Changing a minibinder against a glycosyltransferase

The target is a glycosyltransferase with this sequence: MRLSILMPVFNEEATLRKAVDRVLAVEFQEGVEIEFVIVNDGSRDRTREILDSLEDPRIRVFHQPRNQGKGAAISRAVQEATGDYVIICDADEEYRPSEIPSLLQPVLDEEAELVYGSRTFGSHTSFSYWYVLGNKGVNLITNILFNAYISDVETCFKLMPLSLYRSLGIREKGFGMEAEVTGKLLARGYRPYEVGISYKARTREEGKKITVKDGFEAIWILVRIRLREGTRTRPPKTPVS

The 75-residue binder starts as: MSEEEKERVFARDLALALITILVMLGPDLDIEDFDELEENFQIYKKRSKNKKSKALFQYMIDLTRYYKEKKIKKQ

A model of the two together, with the target as the first chain:
């Protein structure tokens, strides 16, 4: 099995080397090969120099001509990827690459094809009250709209076949991308196998990734998907490519 | 739960989500967004299998039109 790990990067000169080293240090199960696809989203600091200095043969680096957004960087990474499976790994400290093998295990055991790393089962003490409430609200609406029972719509750690990800035709660039991915998977009848992950913020600043408005925009995206695509209870037998 | 009851529960829960979206995001929605919503609700109303679900989809149509008119008047 070949796993493509996708990392979008923009102006990360201070943290990039550490983020890369963390991924490269992960020990995967026997018979698993990794491809580490890093897309530089037109950085203006020394990010490009650092990336161009990387020599590990598992790394493939691509540079966007200008900043076009994280979603564009991920789309480029997906286009360049060659693995059987894909997962996005941001260059931040909230998610730990060492937990990726635990998401891969249900796939290797032939128990799942789509796997989410759920933060609901892990530590959460660094979240603000409002952030937690907003995330639960998005989860609740998603589960109602698609008759599903998933615990973390907005997790970064979504592991799936590369061909499945490509078939989704993801268009959202920001927070809405995570909701769009989940909404389209659920509309097509896919249901994720969920693995608990440890989630630990190490910053003393508030986790302001999701505002109230962002939460409602996610719900808006999910409603539109439900209305346009309907919902299935089982995936099609022959997924696109 | 019967298929009729499942349809009715879906329509009710969608109406609640719609109310929240229109209140919170209404100023940010374009006229085309309102037209898209109404078009989809008309389709669901036509395909609906019972009177209560049809009434809920009609309610969502009326609510969408109300917020559309409110946006037009605010311009």
């Amino acid at each position: 099995m070949r796993l493509s790990i996708l990392m979008p990067v923009f102006n990360e000169e201070a943290t990039l080397r550490k983020a890369v080293d963390r991924v490269l240090a992960v020990e995967f199960q026997e018979g698993v090969e990794i491809e580490f696809v890093i897309v530089n989203d037109g950085s203006r600091d020394r990010t490009r120099e650092i990336l161009d200095s990387l020599e590990d043969p598992r790394i493939r680096v691509f540079h966007q001509p200008r900043n076009q957004g994280k979603g564009a960087a991920i789309s480029r990474a997906v286009q360049e990827a060659t693995g059987d499976y894909v997962i996005i790994c941001d260059a931040d400290e909230e998610y730990r690459p060492s937990e990726i093998p635990s998401l891969l295990q249900p796939v290797l055991d032939e128990e799942a094809e789509l796997v989410y790393g759920s933060r609901t089962f892990g530590s959460h003490t660094s979240f603000s009250y409002w952030y937690v409430l907003g995330n639960k609200g998005v989860n609740l609406i998603t589960n109602i709209l698609f008759n599903a029972y998933i615990s973390d719509v907005e997790t970064c750690f979504k592991l799936m076949p590369l061909s499945l990800y490509r078939s989704l035709g993801i268009r959202e660039k920001g927070f809405g991308m995570e909701a769009e991915v989940t909404g389209k998977l659920l509309a097509r009848g896919y249901r994720p196998y969920e693995v608990g992950i440890s989630y630990k913020a190490r910053t003393r600043e508030e986790g302001k990734k999701i505002t109230v408005k962002d939460g409602f925009e996610a719900i808006w995206i999910l409603v539109r998907i439900r209305l346009r695509e309907g919902t299935r209870t089982r995936p099609p037998k022959t997924p696109v490519s | 739960m019967s298929e009729e009851e499942k349809e009715r529960v879906f329509a009710r829960d969608l109406a609640l989500a719609l109310i929240t979206i229109l209140v919170m995001l209404g100023p940010d929605l374009d006229i085309e967004d309102f037209d898209e919503l109404e078009e989809n609700f008309q389709i669901y109303k036509k395909r609906s299998k019972n009177k209560k679900s049809k009434a809920l989809f009609q309610y969502m149509i009326d609510l969408t039109r109300y917020y559309k008119e409110k946006k037009i008047k605010k311009q």

Every structure and outcome here is a computed prediction, and none has been confirmed by experiment.

1. The first design changes binder M24 in helix 1, and E36 and L37 in helix 2. The starting binder, our parent, cannot be placed reliably on the target, so these residues have no known partners. Where does M24Y+E36V+L37I rank in predicted binding? Below the parent. Its placement is also uncertain, so contacts cannot explain the drop.

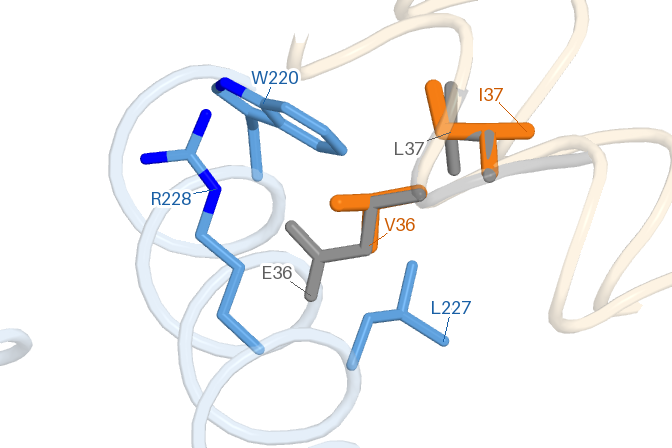
E36V and L37I near target W220, L227 and R228, with the old binder laid onto the new pose, old side chains gray, new ones orange and target residues blue. Each close-up shows one of several predicted models, with close polar atoms joined by dashes; the description keeps to bonds found in a majority of the models.

2. Binder F10 and T20 lie in helix 1, with no established contacts. Is F10Y+T20I predicted to bind more tightly than the parent? No, more weakly. One change adds a hydroxyl to a ring and the other swaps a hydroxyl for a greasier group, but no dependable interface emerges to show which matters.

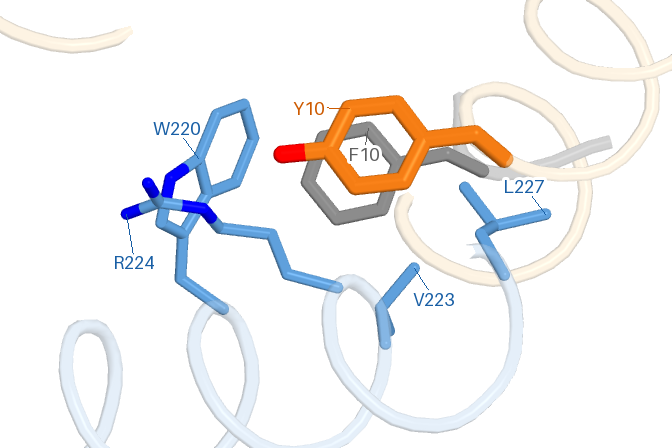
F10Y near target W220, V223, R224 and L227, with the old binder laid onto the new pose.

3. Binder L25 in helix 1, and E36 and L37 in helix 2, likewise lack known partners. True or false: L25Y+E36Q+L37V weakens predicted binding. True. The design gains an aromatic ring, loses a charge and shortens a hydrophobic side chain, and its position on the target stays unresolved.

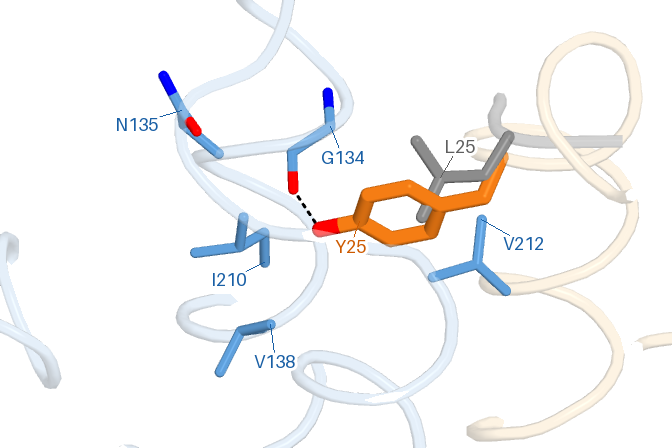
L25Y near target G134, N135, V138, I210 and V212, with the old binder laid onto the new pose.

4. Binder F10, D13 and D28 all belong to helix 1, and what they touch is unknown. Is F10Y+D13A+D28S a predicted upgrade? No, a downgrade. Two negative charges disappear, but without a trustworthy complex we cannot tie the loss to them.

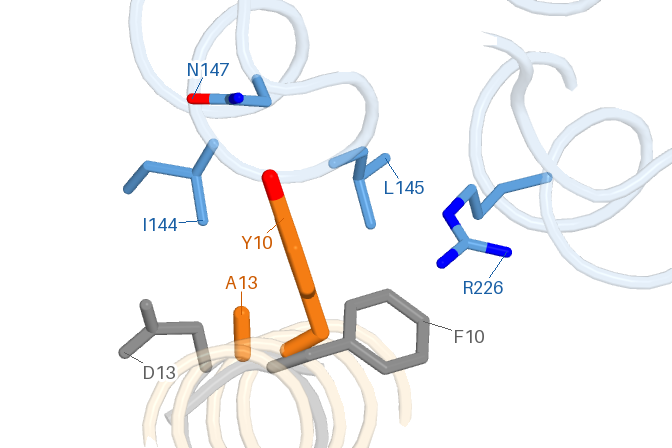
F10Y and D13A with target I144, L145, N147 and R226.

5. Next come binder L25 in helix 1 and L37 in helix 2, still without assigned contacts. How does L25M+L37W compare with the parent in predicted binding? It ranks lower. Flexible methionine and bulky tryptophan keep both positions hydrophobic, yet the binder finds no convincing place to sit.

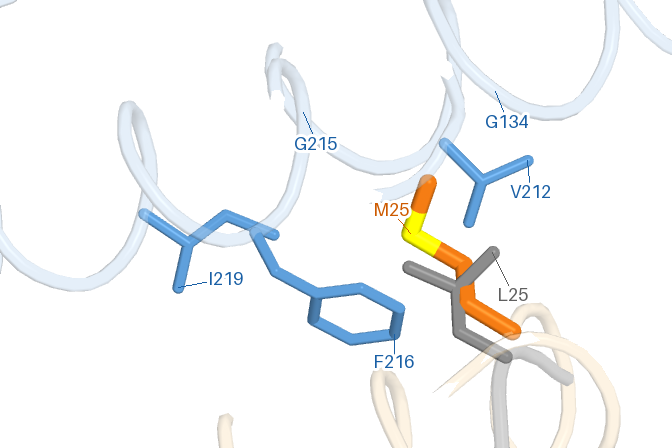
L25M near target G134, V212, G215, F216 and I219, with the old binder laid onto the new pose.

6. Binder D13, A17 and L25 run along helix 1, with no partners we can name. Is D13P+A17V+L25I expected to bind more tightly? No, its predicted binding is weaker, and its docking remains uncertain. Proline lacks the backbone NH that a helix needs, and valine and isoleucine branch close to the backbone, so strain in the helix is one possible cause.

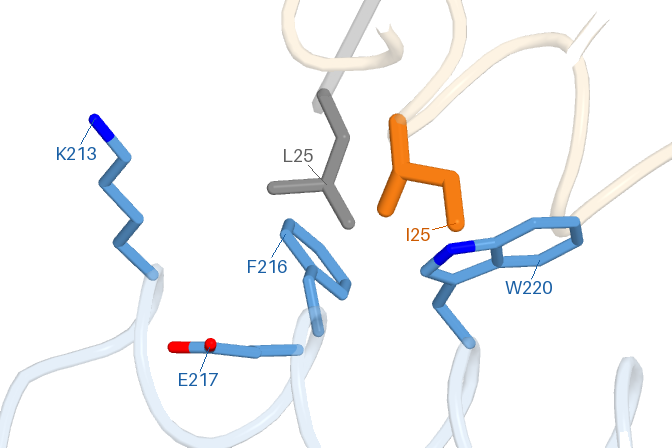
L25I with target K213, F216, E217 and W220.

7. Binder A17 and I21 are a turn apart in helix 1, their contacts undetermined. True or false: A17G+I21A makes a weaker binder in the prediction. True. No reliable complex appears. Glycine tends to loosen a helix and alanine offers less hydrophobic surface than isoleucine, so either change might contribute.

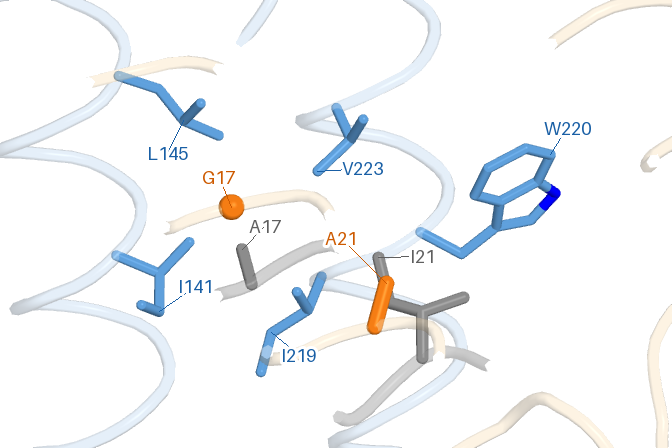
I21A and A17G with target I141, L145, I219, W220 and V223.

8. Binder L25 and D28 in helix 1, and Y44 in helix 2, have no defined contacts either. Is L25E+D28Y+Y44V an upgrade in predicted binding? No, it is a step down. All three side chains change character sharply, and the pose is too doubtful to tell us why the design loses.

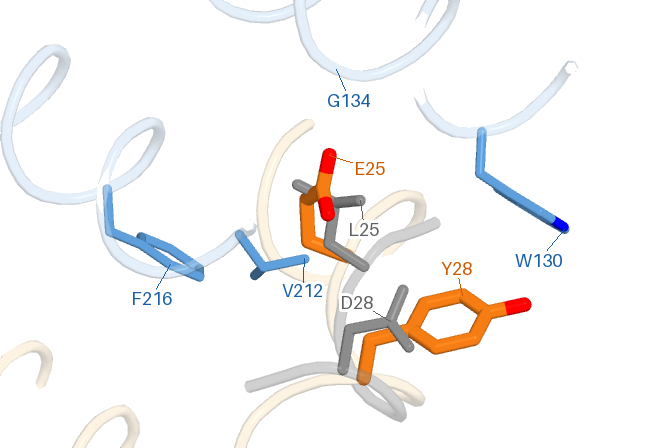
L25E and D28Y near target W130, G134, V212 and F216, with the old binder laid onto the new pose.

9. Binder D33 and F41 sit in helix 2, also without known partners. Where does D33E+F41L rank in predicted binding? Far above the parent, and the binder now has a well-defined place on the target. E33 forms a hydrogen bond to target W220 and a salt bridge with target R224, while L41 makes no consistent contact. Glutamate is one carbon longer than aspartate, which may let its charge reach both partners. L41 could instead help by altering how the binder's helices fit together, so neither change gets sole credit. This design becomes the parent.

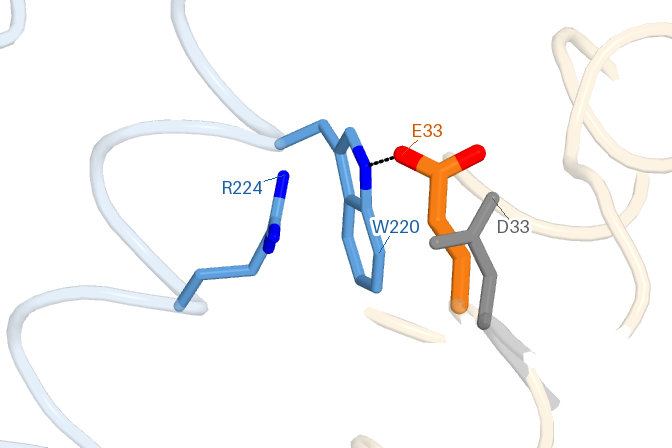
D33E with target W220 and R224.

10. In helix 1 of the new parent, F10 rests against target R226 and L14 against target V223. Is F10M+L14I predicted to bind more tightly? No, far more weakly, and the defined pose is lost. Both replacements are hydrophobic, which suggests that shape matters here. Methionine has no flat ring to lay along an arginine, and isoleucine branches at a different point from leucine.

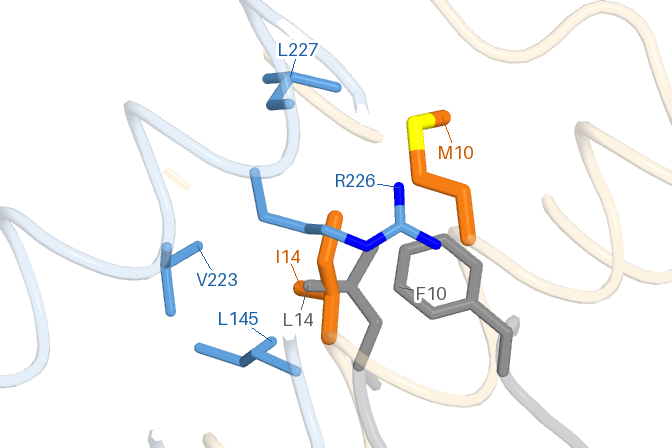
L14I and F10M with target L145, V223, R226 and L227.

11. Binder D28 forms a salt bridge with target K213, and binder E33 pairs with target W220 and R224. True or false: D28E+E33V weakens predicted binding. True, and by a wide margin, with no reliable placement left. Valine can make neither of E33's polar interactions, a likely cause. The longer acid at position 28 may also fit less well.

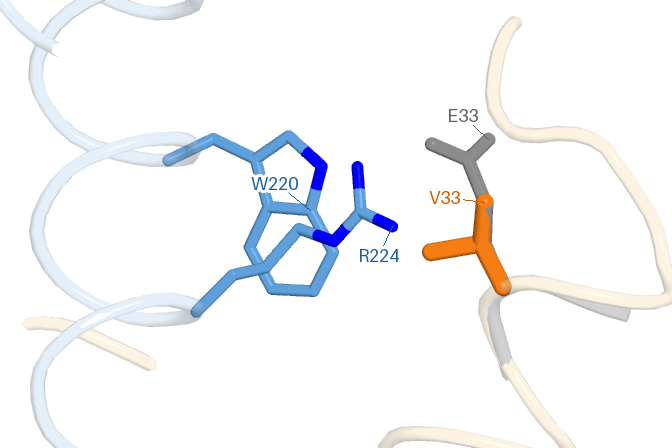
E33V with target W220 and R224.

12. Binder F10 lies against target R226, while binder E36 makes salt bridges with target R224 and R228. Is F10L+E36L a predicted upgrade? No, a large downgrade, and the docking becomes uncertain again. Leucine cannot balance the charge of those arginines at position 36, nor supply a ring at position 10. Either loss could account for the result.

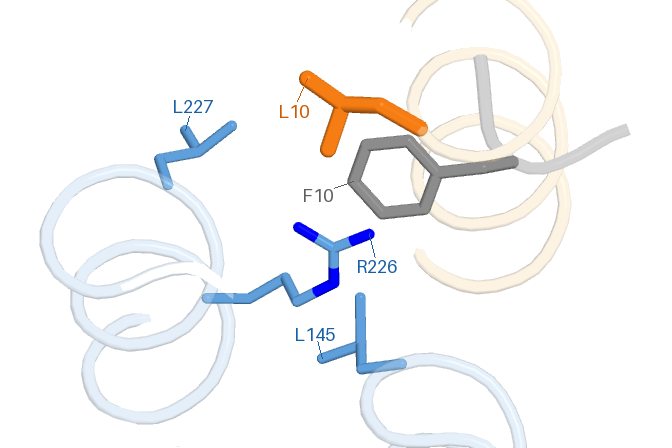
F10L with target L145, R226 and L227.

13. Binder M24 contacts target F216, and binder D28 pairs with target K213. Binder Y44 hydrogen-bonds to target R226 and to the backbone of R226 and L227, and it also leans on L227. How does M24I+D28E+Y44L rank in predicted binding? Far below the parent, without a dependable pose. Leucine lacks the hydroxyl that tyrosine uses for hydrogen bonding, which plausibly costs an anchor. D28E also appears in design 11, however, so it remains a suspect, as does M24I.

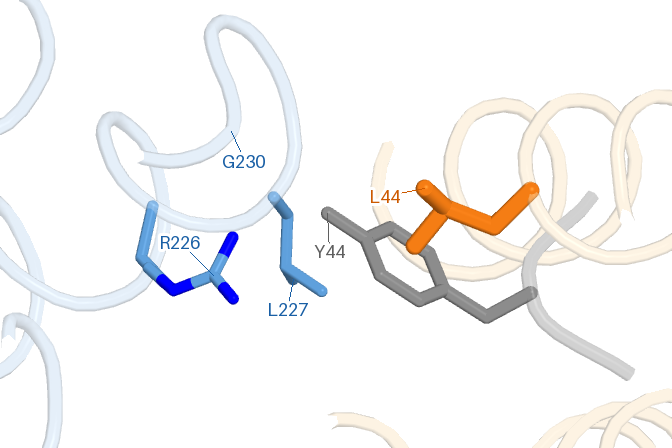
Y44L with target R226, L227 and G230.

14. Binder T20 in helix 1 touches target F216, binder N40 in helix 2 touches target L227, and E69 in helix 3 has no lasting contact. Is T20S+N40L+E69A expected to bind more tightly? Yes, predicted binding improves. S20 keeps the contact with F216, A69 gains none, and L40 now meets both L227 and R228. Leucine probably suits a neighboring leucine and the carbon stem of an arginine better than polar asparagine does, though the changes are not tested separately. All three carry forward into the new parent.

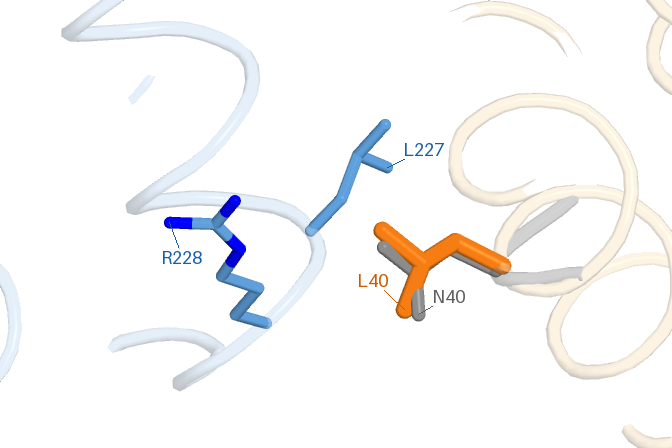
N40L with target L227 and R228.

15. In helix 1, binder D13 touches target I144, binder L25 nestles among target K213, F216, E217 and W220, and binder D28 forms its salt bridge with K213. True or false: D13W+L25N+D28Q weakens predicted binding. True. W13 spreads across target L140, I141 and I144, but N25 trades a broad contact for a hydrogen bond to E217, and uncharged Q28 only grazes K213. The lost packing and charge pair seem to outweigh anything the tryptophan adds.

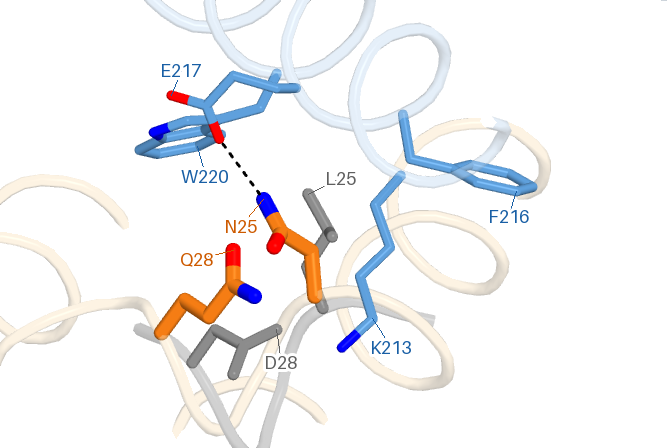
L25N and D28Q with target K213, F216, E217 and W220.

16. Binder K51 and A55 sit in helix 3, and neither touches the target consistently. Is K51P+A55E a predicted upgrade? No, more of a sidegrade. P51 and E55 also stay clear of the interface, which probably explains why a proline and a shift in charge make so little difference. The parent stays.

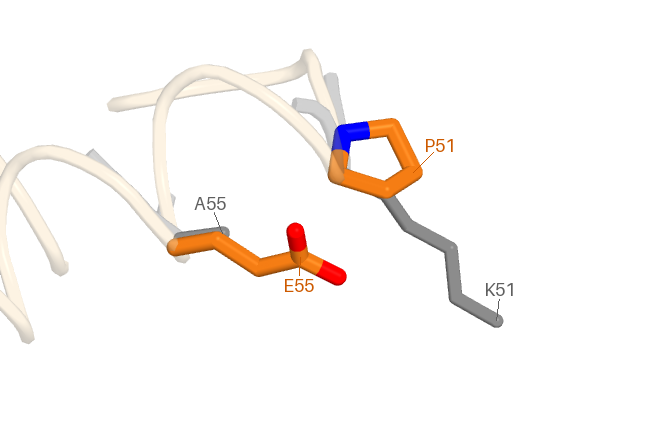
K51P and A55E, with no target residue close enough to be drawn.

The best design overall is design 14, which carries T20S+D33E+N40L+F41L+E69A. Its predicted binding is far better than that of the start, and its interface is modelled with confidence. Its sequence is: MSEEEKERVFARDLALALISILVMLGPDLDIEEFDELEELLQIYKKRSKNKKSKALFQYMIDLTRYYKAKKIKKQ

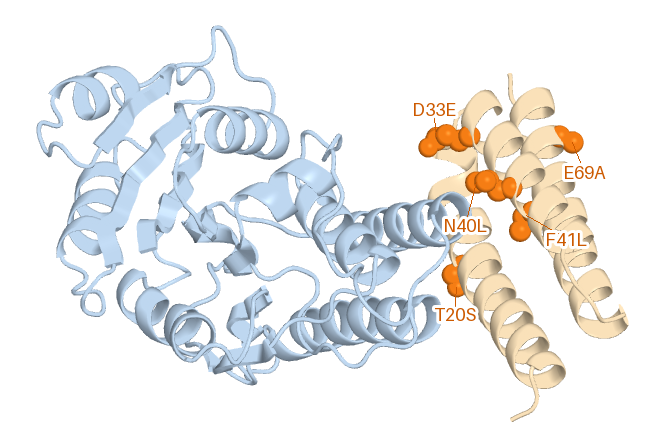
The whole final complex, with the target pale blue, the binder pale orange and side chains that differ from the start as orange spheres.

What does this target want from a binder? The predictions favor a hydrophobic face, edged with acids, against the target helix spanning V212 to R228. Binder helix 1 supplies much of that face: L14 meets V223, I21 meets I219, W220 and V223, and M24 and L25 cover F216 alongside the small S20. Binder L25, L29 and L37 gather around target W220, while D13 touches target I144. Farther along, the favored side chains are phenylalanine at binder position 10 against R226, leucine at 40 against L227 and R228, and tyrosine at 44 for hydrogen bonds to R226 and the nearby backbone.

At the edges, the predictions favor aspartate at binder position 28 for K213, glutamate at 33 for W220 and R224, and glutamate at 36 for R228. They argue against neutralizing these acids, making position 25 polar or removing the rings at 10 and 44. Even mild-looking swaps such as L14I and D28E appear only in designs that fall sharply, while positions 51 and 55 in helix 3 seem tolerant. Because every design combines changes, these preferences are inferences about individual positions.